Student: The target is a tyrosine specific protein phosphatases domain-containing protein from Chloroflexota.

Target sequence: MVEPRATRLLLPQLPRVTTELWMGGASAALGEPLRPSDLAGAWVVDCAGDMPPAYRAAAGLWLERVFADVEEPPPTYPRLAALARSLAHCLARTGARRDGWEHPHEPPPRLYVLCAAGLNRSGLVTGRILRELGLSGEETLAVIARHRPGALNNLTFARLVCA

Starting minibinder sequence: MDYIDIILQIAEIFSEDEDEDDNNKVYLSEKMAEYVSSLGSEYKDGDDEDISPETINFAKNIAEDNKKERKKEQ

Folding the sequences together gives this model.
């Protein structure tokens, strides 16, 4: 039985980002097994649309943004980039909360960016998030490859991350 | 920026899809959907003009659709 898996990206260069950033996929070979309970309160970007329904029900916010893993820019890339920018703004917030009260005003504890294998589609979106957070193209590719070997082997996507 | 503002910005991004298909959806948790549904017609504490009433209404429609899908699955 195949289960979703993800890897947490360790980002020491971004010490103010308190939301954990995870990259993975519904049928990924790399990473730690994900259970629906791991997604409680988390935000998810589902780039392949292949996550089991119980995971969607468990998440705090689920953004289904499906696109193909082909050596072409996604037709919806401008919207993918805009989404990545908005998510980066969320991650860039300090831990302080307005008035100190509950969930709708707090950043999520975790953000998962998922596709099927957890390599290319999730790598593009994750990579653009990291660029918006201030990493260079080179730093971004290195961080992603270090945590998920073989990620962004789609060279078109890798170039979009670096653009 | 409050992450509610970010959710509303995300809703606006999804609303601009001219040829929207089933692949591009937003799902809010039950608690978040209730919060979004409870927003007034204006989200303007301190005259925050970044969020239009149209965007708020679109986000409320997302929350309502999410509630309907949950009932079908129960």
């Amino acid at each position: 039985m195949v289960e979703p898996r993800a890897t947490r990206l360790l980002l020491p260069q971004l010490p103010r980002v308190t939301t954990e950033l995870w990259m993975g996929g519904a049928s990924a070979a790399l990473g730690e097994p994900l259970r629906p309970s791991d997604l409680a309160g988390a935000w998810v970007v589902d780039c392949a649309g292949d996550m089991p329904p119980a995971y969607r029900a468990a998440a705090g916010l689920w953004l289904e943004r499906v696109f193909a893993d082909v050596e072409e820019p996604p037709p919806t890339y401008p919207r993918l980039a805009a989404l990545a920018r908005s998510l980066a703004h969320c991650l860039a917030r300090t831990g302080a909360r307005r008035d100190g009260w509950e969930h709708p005003h707090e950043p999520p504890p975790r953000l998962y960016v998922l596709c099927a294998a957890g390599l290319n589609r999730s790598g593009l979106v994750t990579g653009r998030i990291l660029r918006e957070l201030g990493l260079s193209g080179e730093e971004t590719l290195a961080v992603i490859a270090r945590h998920r070997p073989g990620a962004l082997n789609n060279l078109t996507f890798a170039r979009l991350v670096c653009a | 920026m409050d992450y509610i503002d970010i959710i509303l910005q995300i809703a606006e991004i999804f609303s601009e899809d001219e040829d929207e298909d089933d692949n591009n959806k937003v799902y809010l948790s039950e608690k978040m959907a209730e919060y979004v549904s409870s927003l007034g017609s204006e989200y303007k504490d301190g005259d925050d003009e970044d969020i239009s009433p149209e965007t708020i209404n679109f986000a409320k429609n997302i929350a309502e659709d999410n509630k309907k899908e949950r009932k079908k699955e129960q």

All structures and binding outcomes here are computed predictions, not assay measurements.

Does V26P+Y27D disrupt the binder's association with the target?

Tutor: Yes, predicted association is disrupted. In the binder's strand, Val26 packs against target Leu63, while Tyr27 lies against target Arg56 and Trp62, hydrogen bonding to Arg56 and pairing backbones with Trp62. The variant has no reliable pose. Proline suits strands poorly and aspartate lacks a ring, so either could be responsible.

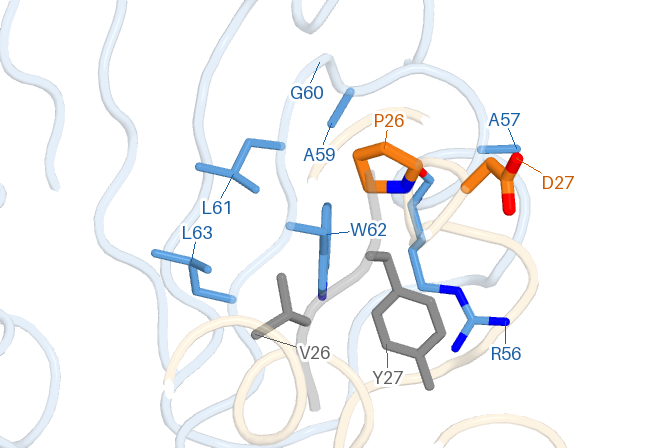
V26P+Y27D on the parent's pose near target Arg56, Trp62 and Leu63, with old side chains gray, new ones orange and target residues blue. Dashes in these pictures mark polar contacts in a single prediction; some don't hold up in repeat predictions, and the text doesn't count them.

Student: Should Y27L+K31R be avoided?

Tutor: Yes, predicted binding drops sharply, and no dependable pose emerges. Binder Lys31, in the second helix, forms a salt bridge with target Glu102. Arginine keeps that charge, so I suspect the loss of Tyr27's ring, though the mutations aren't separated.

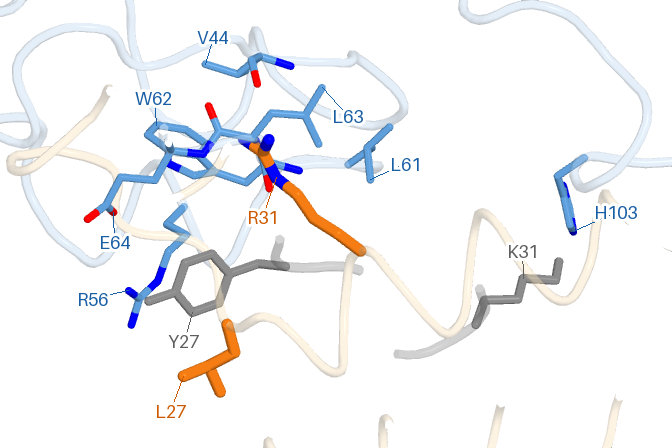
Y27L+K31R on the parent's pose near target Arg56, Trp62 and His103.

Student: Choose one label for D17Q: beneficial, detrimental, or neutral.

Tutor: Neutral, as predicted. Binder Asp17, in the loop after the first helix, makes a salt bridge with target Arg79. Glutamine loses the charge pairing but still rests against Arg79, so that bridge looks dispensable.

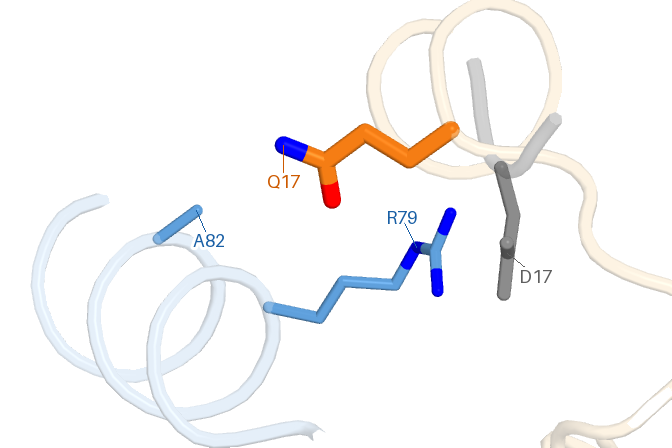
D17Q with target Arg79 and Ala82.

Student: True or false: the K25T variant binds less tightly than the parent sequence.

Tutor: False; predicted binding is roughly equal. Binder Lys25 pairs its backbone with target Glu64. Threonine preserves this and adds a hydrogen bond to Glu64 without evident benefit, suggesting the backbone matters more here.

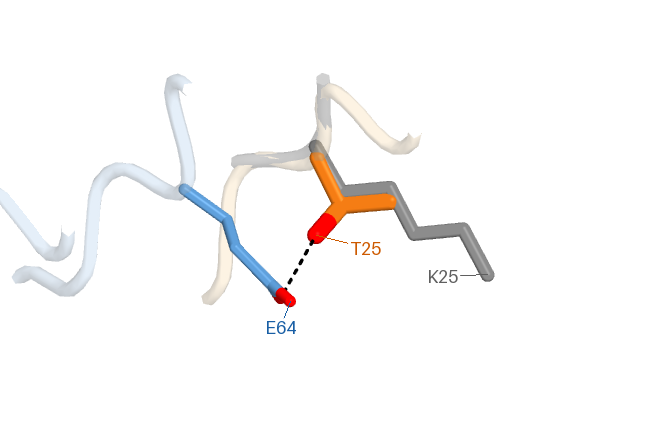
K25T with target Glu64.

Student: Weaker or stronger: the binder with L28F?

Tutor: Much stronger, by prediction. Leu28, on the binder's strand, only grazes target Gly60 and Leu61, whereas phenylalanine packs against Leu61. The larger ring probably fills space that leucine leaves open. Binder Asp2, Tyr3 and Asp5 also gain contacts with target Arg93, including a salt bridge from Asp5. L28F joins the parent sequence.

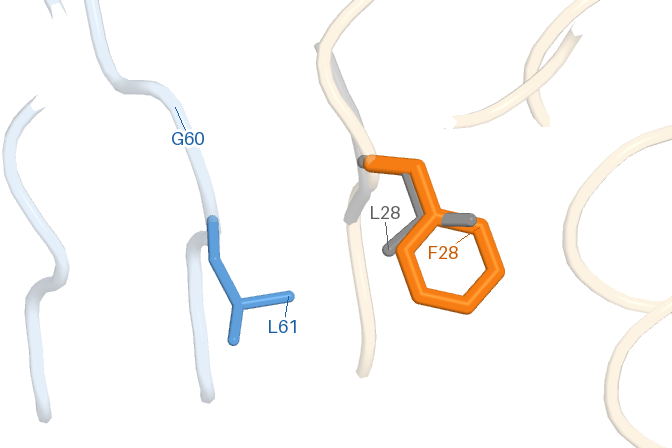
L28F with target Gly60 and Leu61.

Student: Judge the D22I variant: does binding drop?

Tutor: Yes, it drops steeply in the prediction. Neither aspartate nor isoleucine at this binder loop position touches the target steadily, yet the pose shifts. Binder Glu20 and Asn24 gain polar contacts, while Met1, Asp2 and Asp5 lose theirs with target Arg93. Perhaps aspartate supports a loop shape that isoleucine cannot.

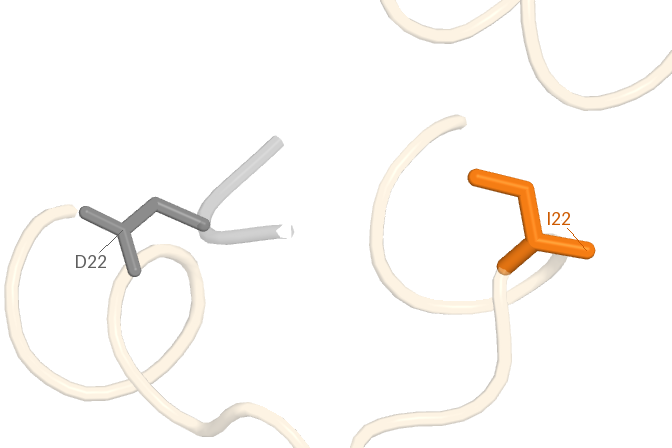
D22I, with no target residue close enough to draw.

Student: Does Q74R disrupt association?

Tutor: No, predicted association is essentially unaffected. The binder's last residue has no lasting target contact as glutamine or arginine, which may explain the tolerance.

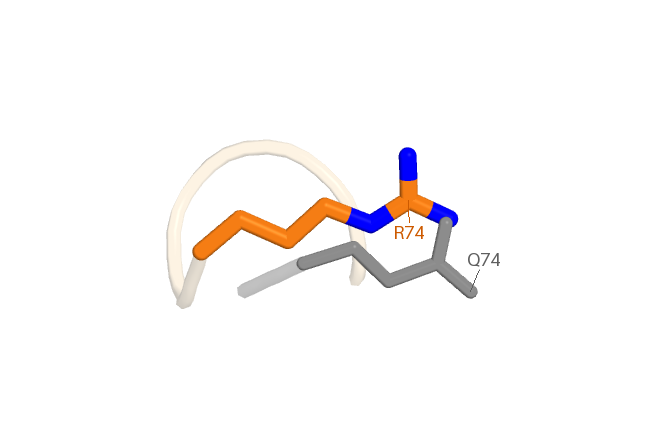
Q74R, with no target residue within drawing distance.

Student: Should M1H+Y27D be avoided?

Tutor: Yes, computed binding falls heavily, with no trustworthy pose. Binder Met1 rests against target Arg93, and changing it may contribute. But both variants carrying Asp27 lose their pose, which suggests that a small carboxylate cannot replace the ring against target Trp62, even with positive Arg56 nearby.

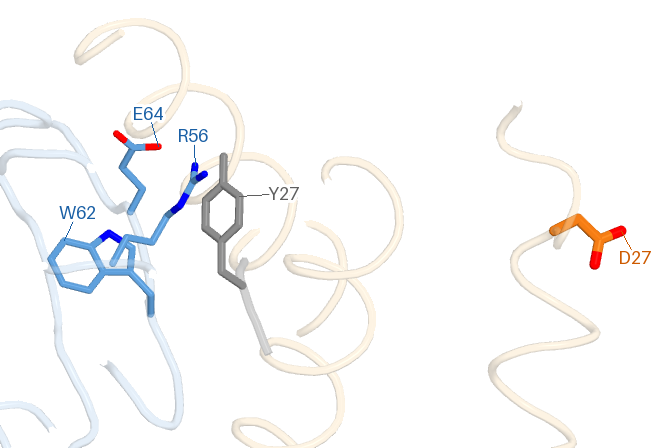
Y27D on the parent's pose with target Arg56, Trp62 and Glu64.

Student: Is F14A beneficial, detrimental, or neutral?

Tutor: Strongly detrimental, the prediction says. Phe14, in the binder's first helix, packs against target Leu63 and Arg65. Alanine makes only a backbone hydrogen bond to Arg65, and binder Asp17 loses a salt bridge to that arginine. Some packing appears elsewhere, but apparently cannot replace a ring covering both a leucine and an arginine's long side chain.

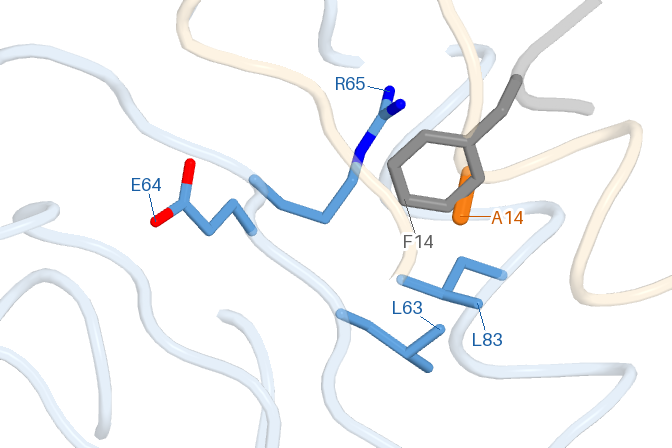
F14A with target Leu63, Arg65 and Leu83.

Student: True or false: the Y27F variant binds less tightly than the parent sequence.

Tutor: False; computed binding is about the same. Phenylalanine gives up the hydrogen bond to target Arg56 but keeps the packing against Arg56 and Trp62 and the backbone pairing. I infer that the ring does the work and the hydroxyl is optional.

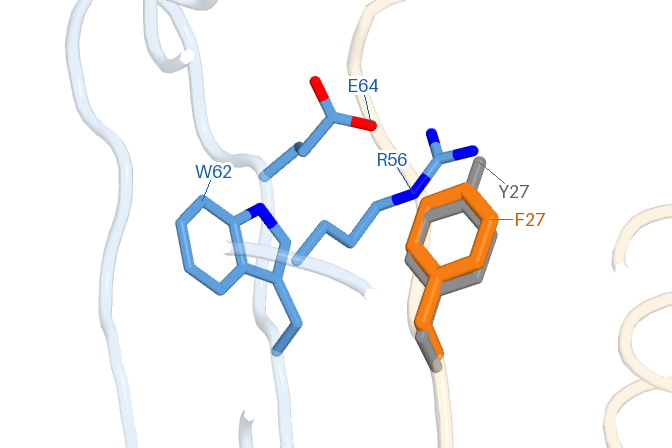
Y27F with target Arg56, Trp62 and Glu64.

Student: Weaker or stronger: the binder with V26I+Y27K?

Tutor: Far weaker in the model, which finds no convincing pose. Isoleucine is a modest enlargement of binder Val26 beside target Leu63. Lysine is the likelier culprit, since it removes the ring and would bring positive charge toward target Arg56.

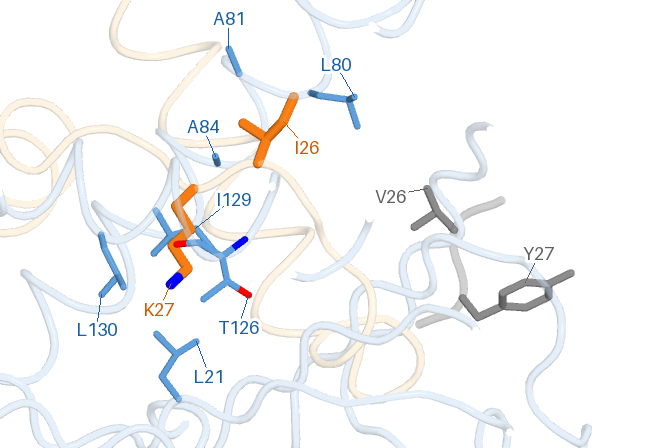
V26I+Y27K on the parent's pose, with target residues including Leu80, Ala84 and Ile129.

Student: Judge E20D+V26I: does binding drop?

Tutor: No, predicted binding climbs. Binder loop position 20 makes no steady target contact before or after, while Ile26 packs against target Leu63 as valine does. Its extra carbon may improve the fit, but neither mutation is tested alone. Both enter the parent sequence. Tolerance of Ile26 also adds to the suspicion of Lys27 in the previous round.

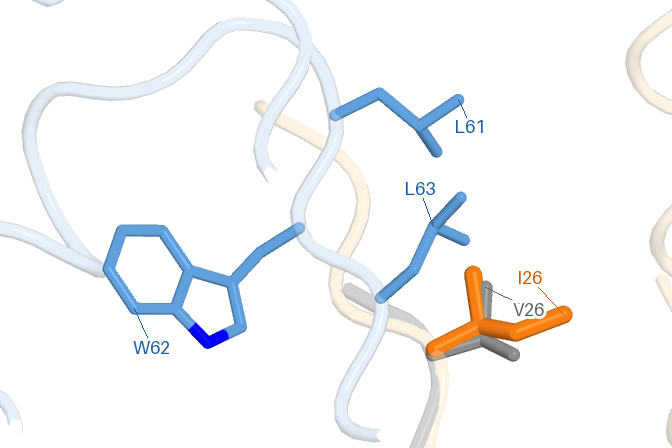
V26I with target Leu61, Trp62 and Leu63.

Student: Does F28I disrupt association?

Tutor: Yes, predicted association is severely disrupted. The binder's ring packs against target Leu61, whereas isoleucine only skims Gly60 and Leu61, as leucine does. Binder Asp5 also loses its salt bridge with target Arg93. Being hydrophobic seems insufficient here without phenylalanine's reach.

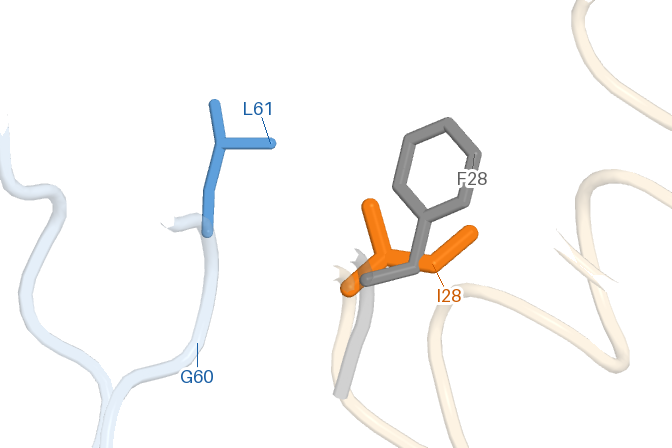
F28I with target Gly60 and Leu61.

Student: Should D22I be avoided in the current parent sequence?

Tutor: Yes, predicted binding again drops greatly, this time without a reliable pose. Binder Asp22 still has no steady target contact, so contacts don't explain its importance.

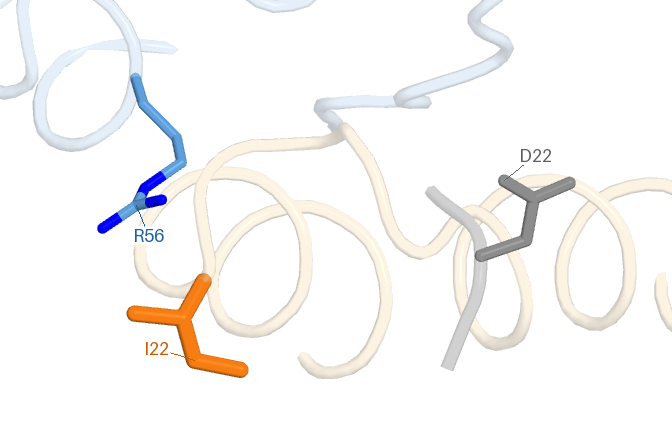
D22I on the parent's pose with target Arg56.

Student: Which label fits I26Q+Y27Q: beneficial, detrimental, or neutral?

Tutor: Highly detrimental, as modelled, and no credible pose remains. Polar, flexible glutamines replace both the binder's isoleucine against target Leu63 and its ring against target Arg56 and Trp62. Losing that packing may unseat the strand, though the blame can't be divided.

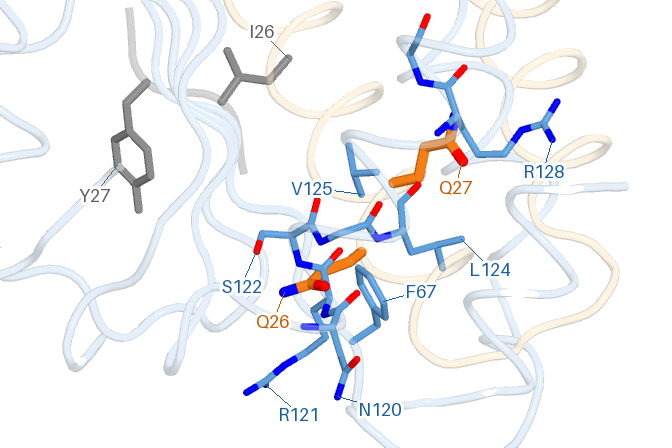
I26Q+Y27Q on the parent's pose, with target residues including Phe67, Arg121 and Leu124.

Student: True or false: the I13R+E73K variant binds less tightly than the parent sequence.

Tutor: True, it is predicted to bind much less tightly. Ile13, in the binder's first helix, packs against target Arg79, Ala82 and Leu83. Arginine keeps only Ala82 and adds a hydrogen bond to target Ser86. In the binder's third helix, Glu73 forms a salt bridge with target Arg56, which lysine loses. Both mutations add positive charge at sites that faced target arginines, so either could hurt.

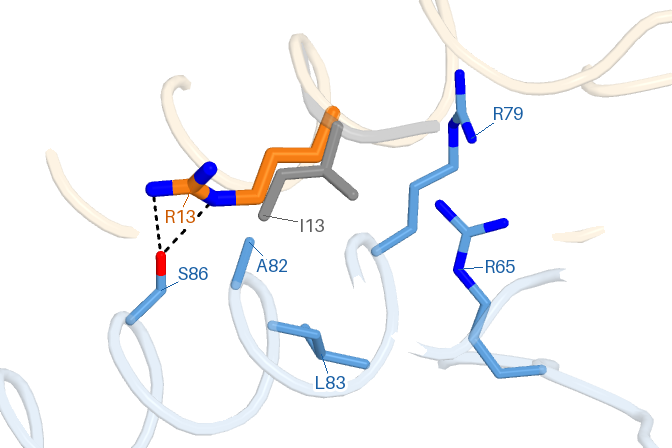
I13R with target Arg79, Ala82, Leu83 and Ser86.

Student: Weaker or stronger: the binder with D48Y?

Tutor: Neither, according to the prediction. This binder loop position has no stable target contact with either side chain, so the new ring appears to add nothing to the interface.

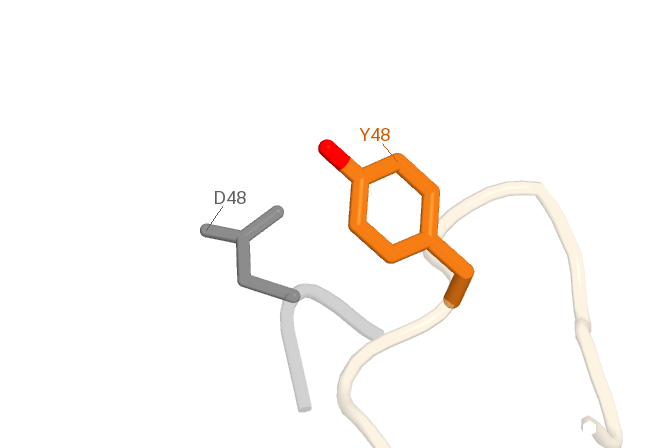
D48Y, with no target residue near enough to show.

Student: Judge D17E+N24S: does binding drop?

Tutor: No, predicted binding holds steady. In the binder's loop, Glu17 keeps aspartate's salt bridges with target Arg65 and Arg79. Ser24 packs against Arg65 as asparagine does and adds a hydrogen bond to it, while binder Asn23 gains backbone pairing with target Val66. The extra bonds bring no clear advantage, and the parent sequence stays.

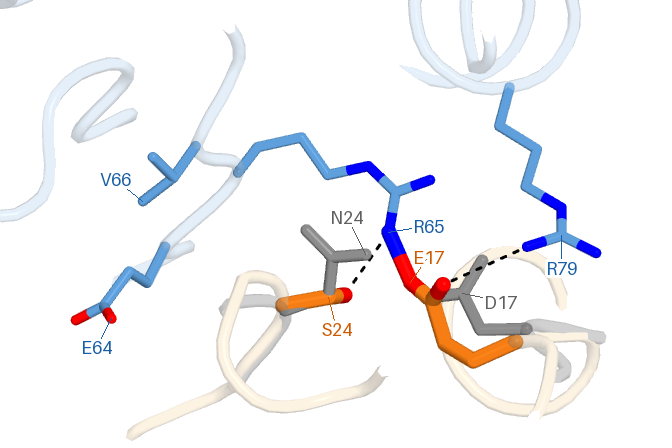
D17E+N24S with target Arg65, Val66 and Arg79.

Student: Which design is best overall?

Tutor: The one carrying E20D+V26I+L28F. It is predicted to bind far better than the starting sequence, with a confidently modelled interface.

Final sequence: MDYIDIILQIAEIFSEDEDDDDNNKIYFSEKMAEYVSSLGSEYKDGDDEDISPETINFAKNIAEDNKKERKKEQ

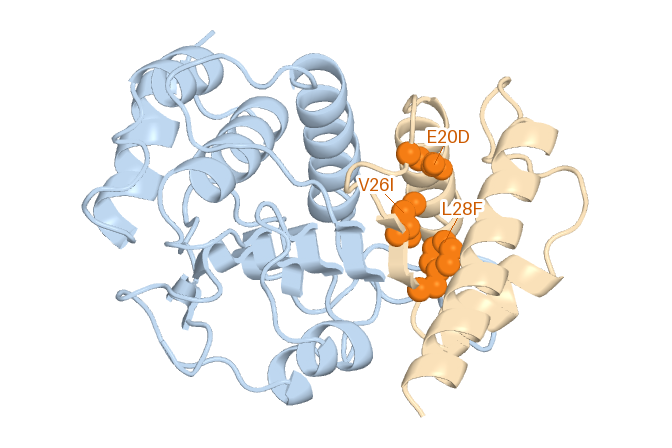
The final complex, with the target pale blue, the binder pale orange and side chains that differ from the start as orange spheres.

Student: What does this target want from a binder?

Tutor: The predictions favor a strand that pairs with the target's backbone at Gly60, Trp62 and Glu64 and carries well-fitting, largely nonpolar side chains. That means phenylalanine at binder position 28 against target Leu61, tyrosine or phenylalanine at 27 against target Arg56 and Trp62, and a branched hydrophobic residue at 26 against target Leu63, with isoleucine in the best design.

Alongside, they favor a hydrophobic helix face, with binder Phe14 on target Leu63 and Arg65, and probably Ile13 on target Ala82 and Leu83. Binder Tyr3, Ile6, Ile7 and Ile10 extend that face over target Trp43, Ser86 and Cys90, though they are untested. Binder Asp5, Asp17 and Glu73 meet target arginines, but the charge at 17 appears optional, and extra hydrogen bonds at 24 or 25 bring no evident gain.

The predictions argue against giving up the rings at binder positions 14, 27 and 28, against making 13 and 73 positive together, and against replacing Asp22 with isoleucine, even though it makes no steady contact with the target.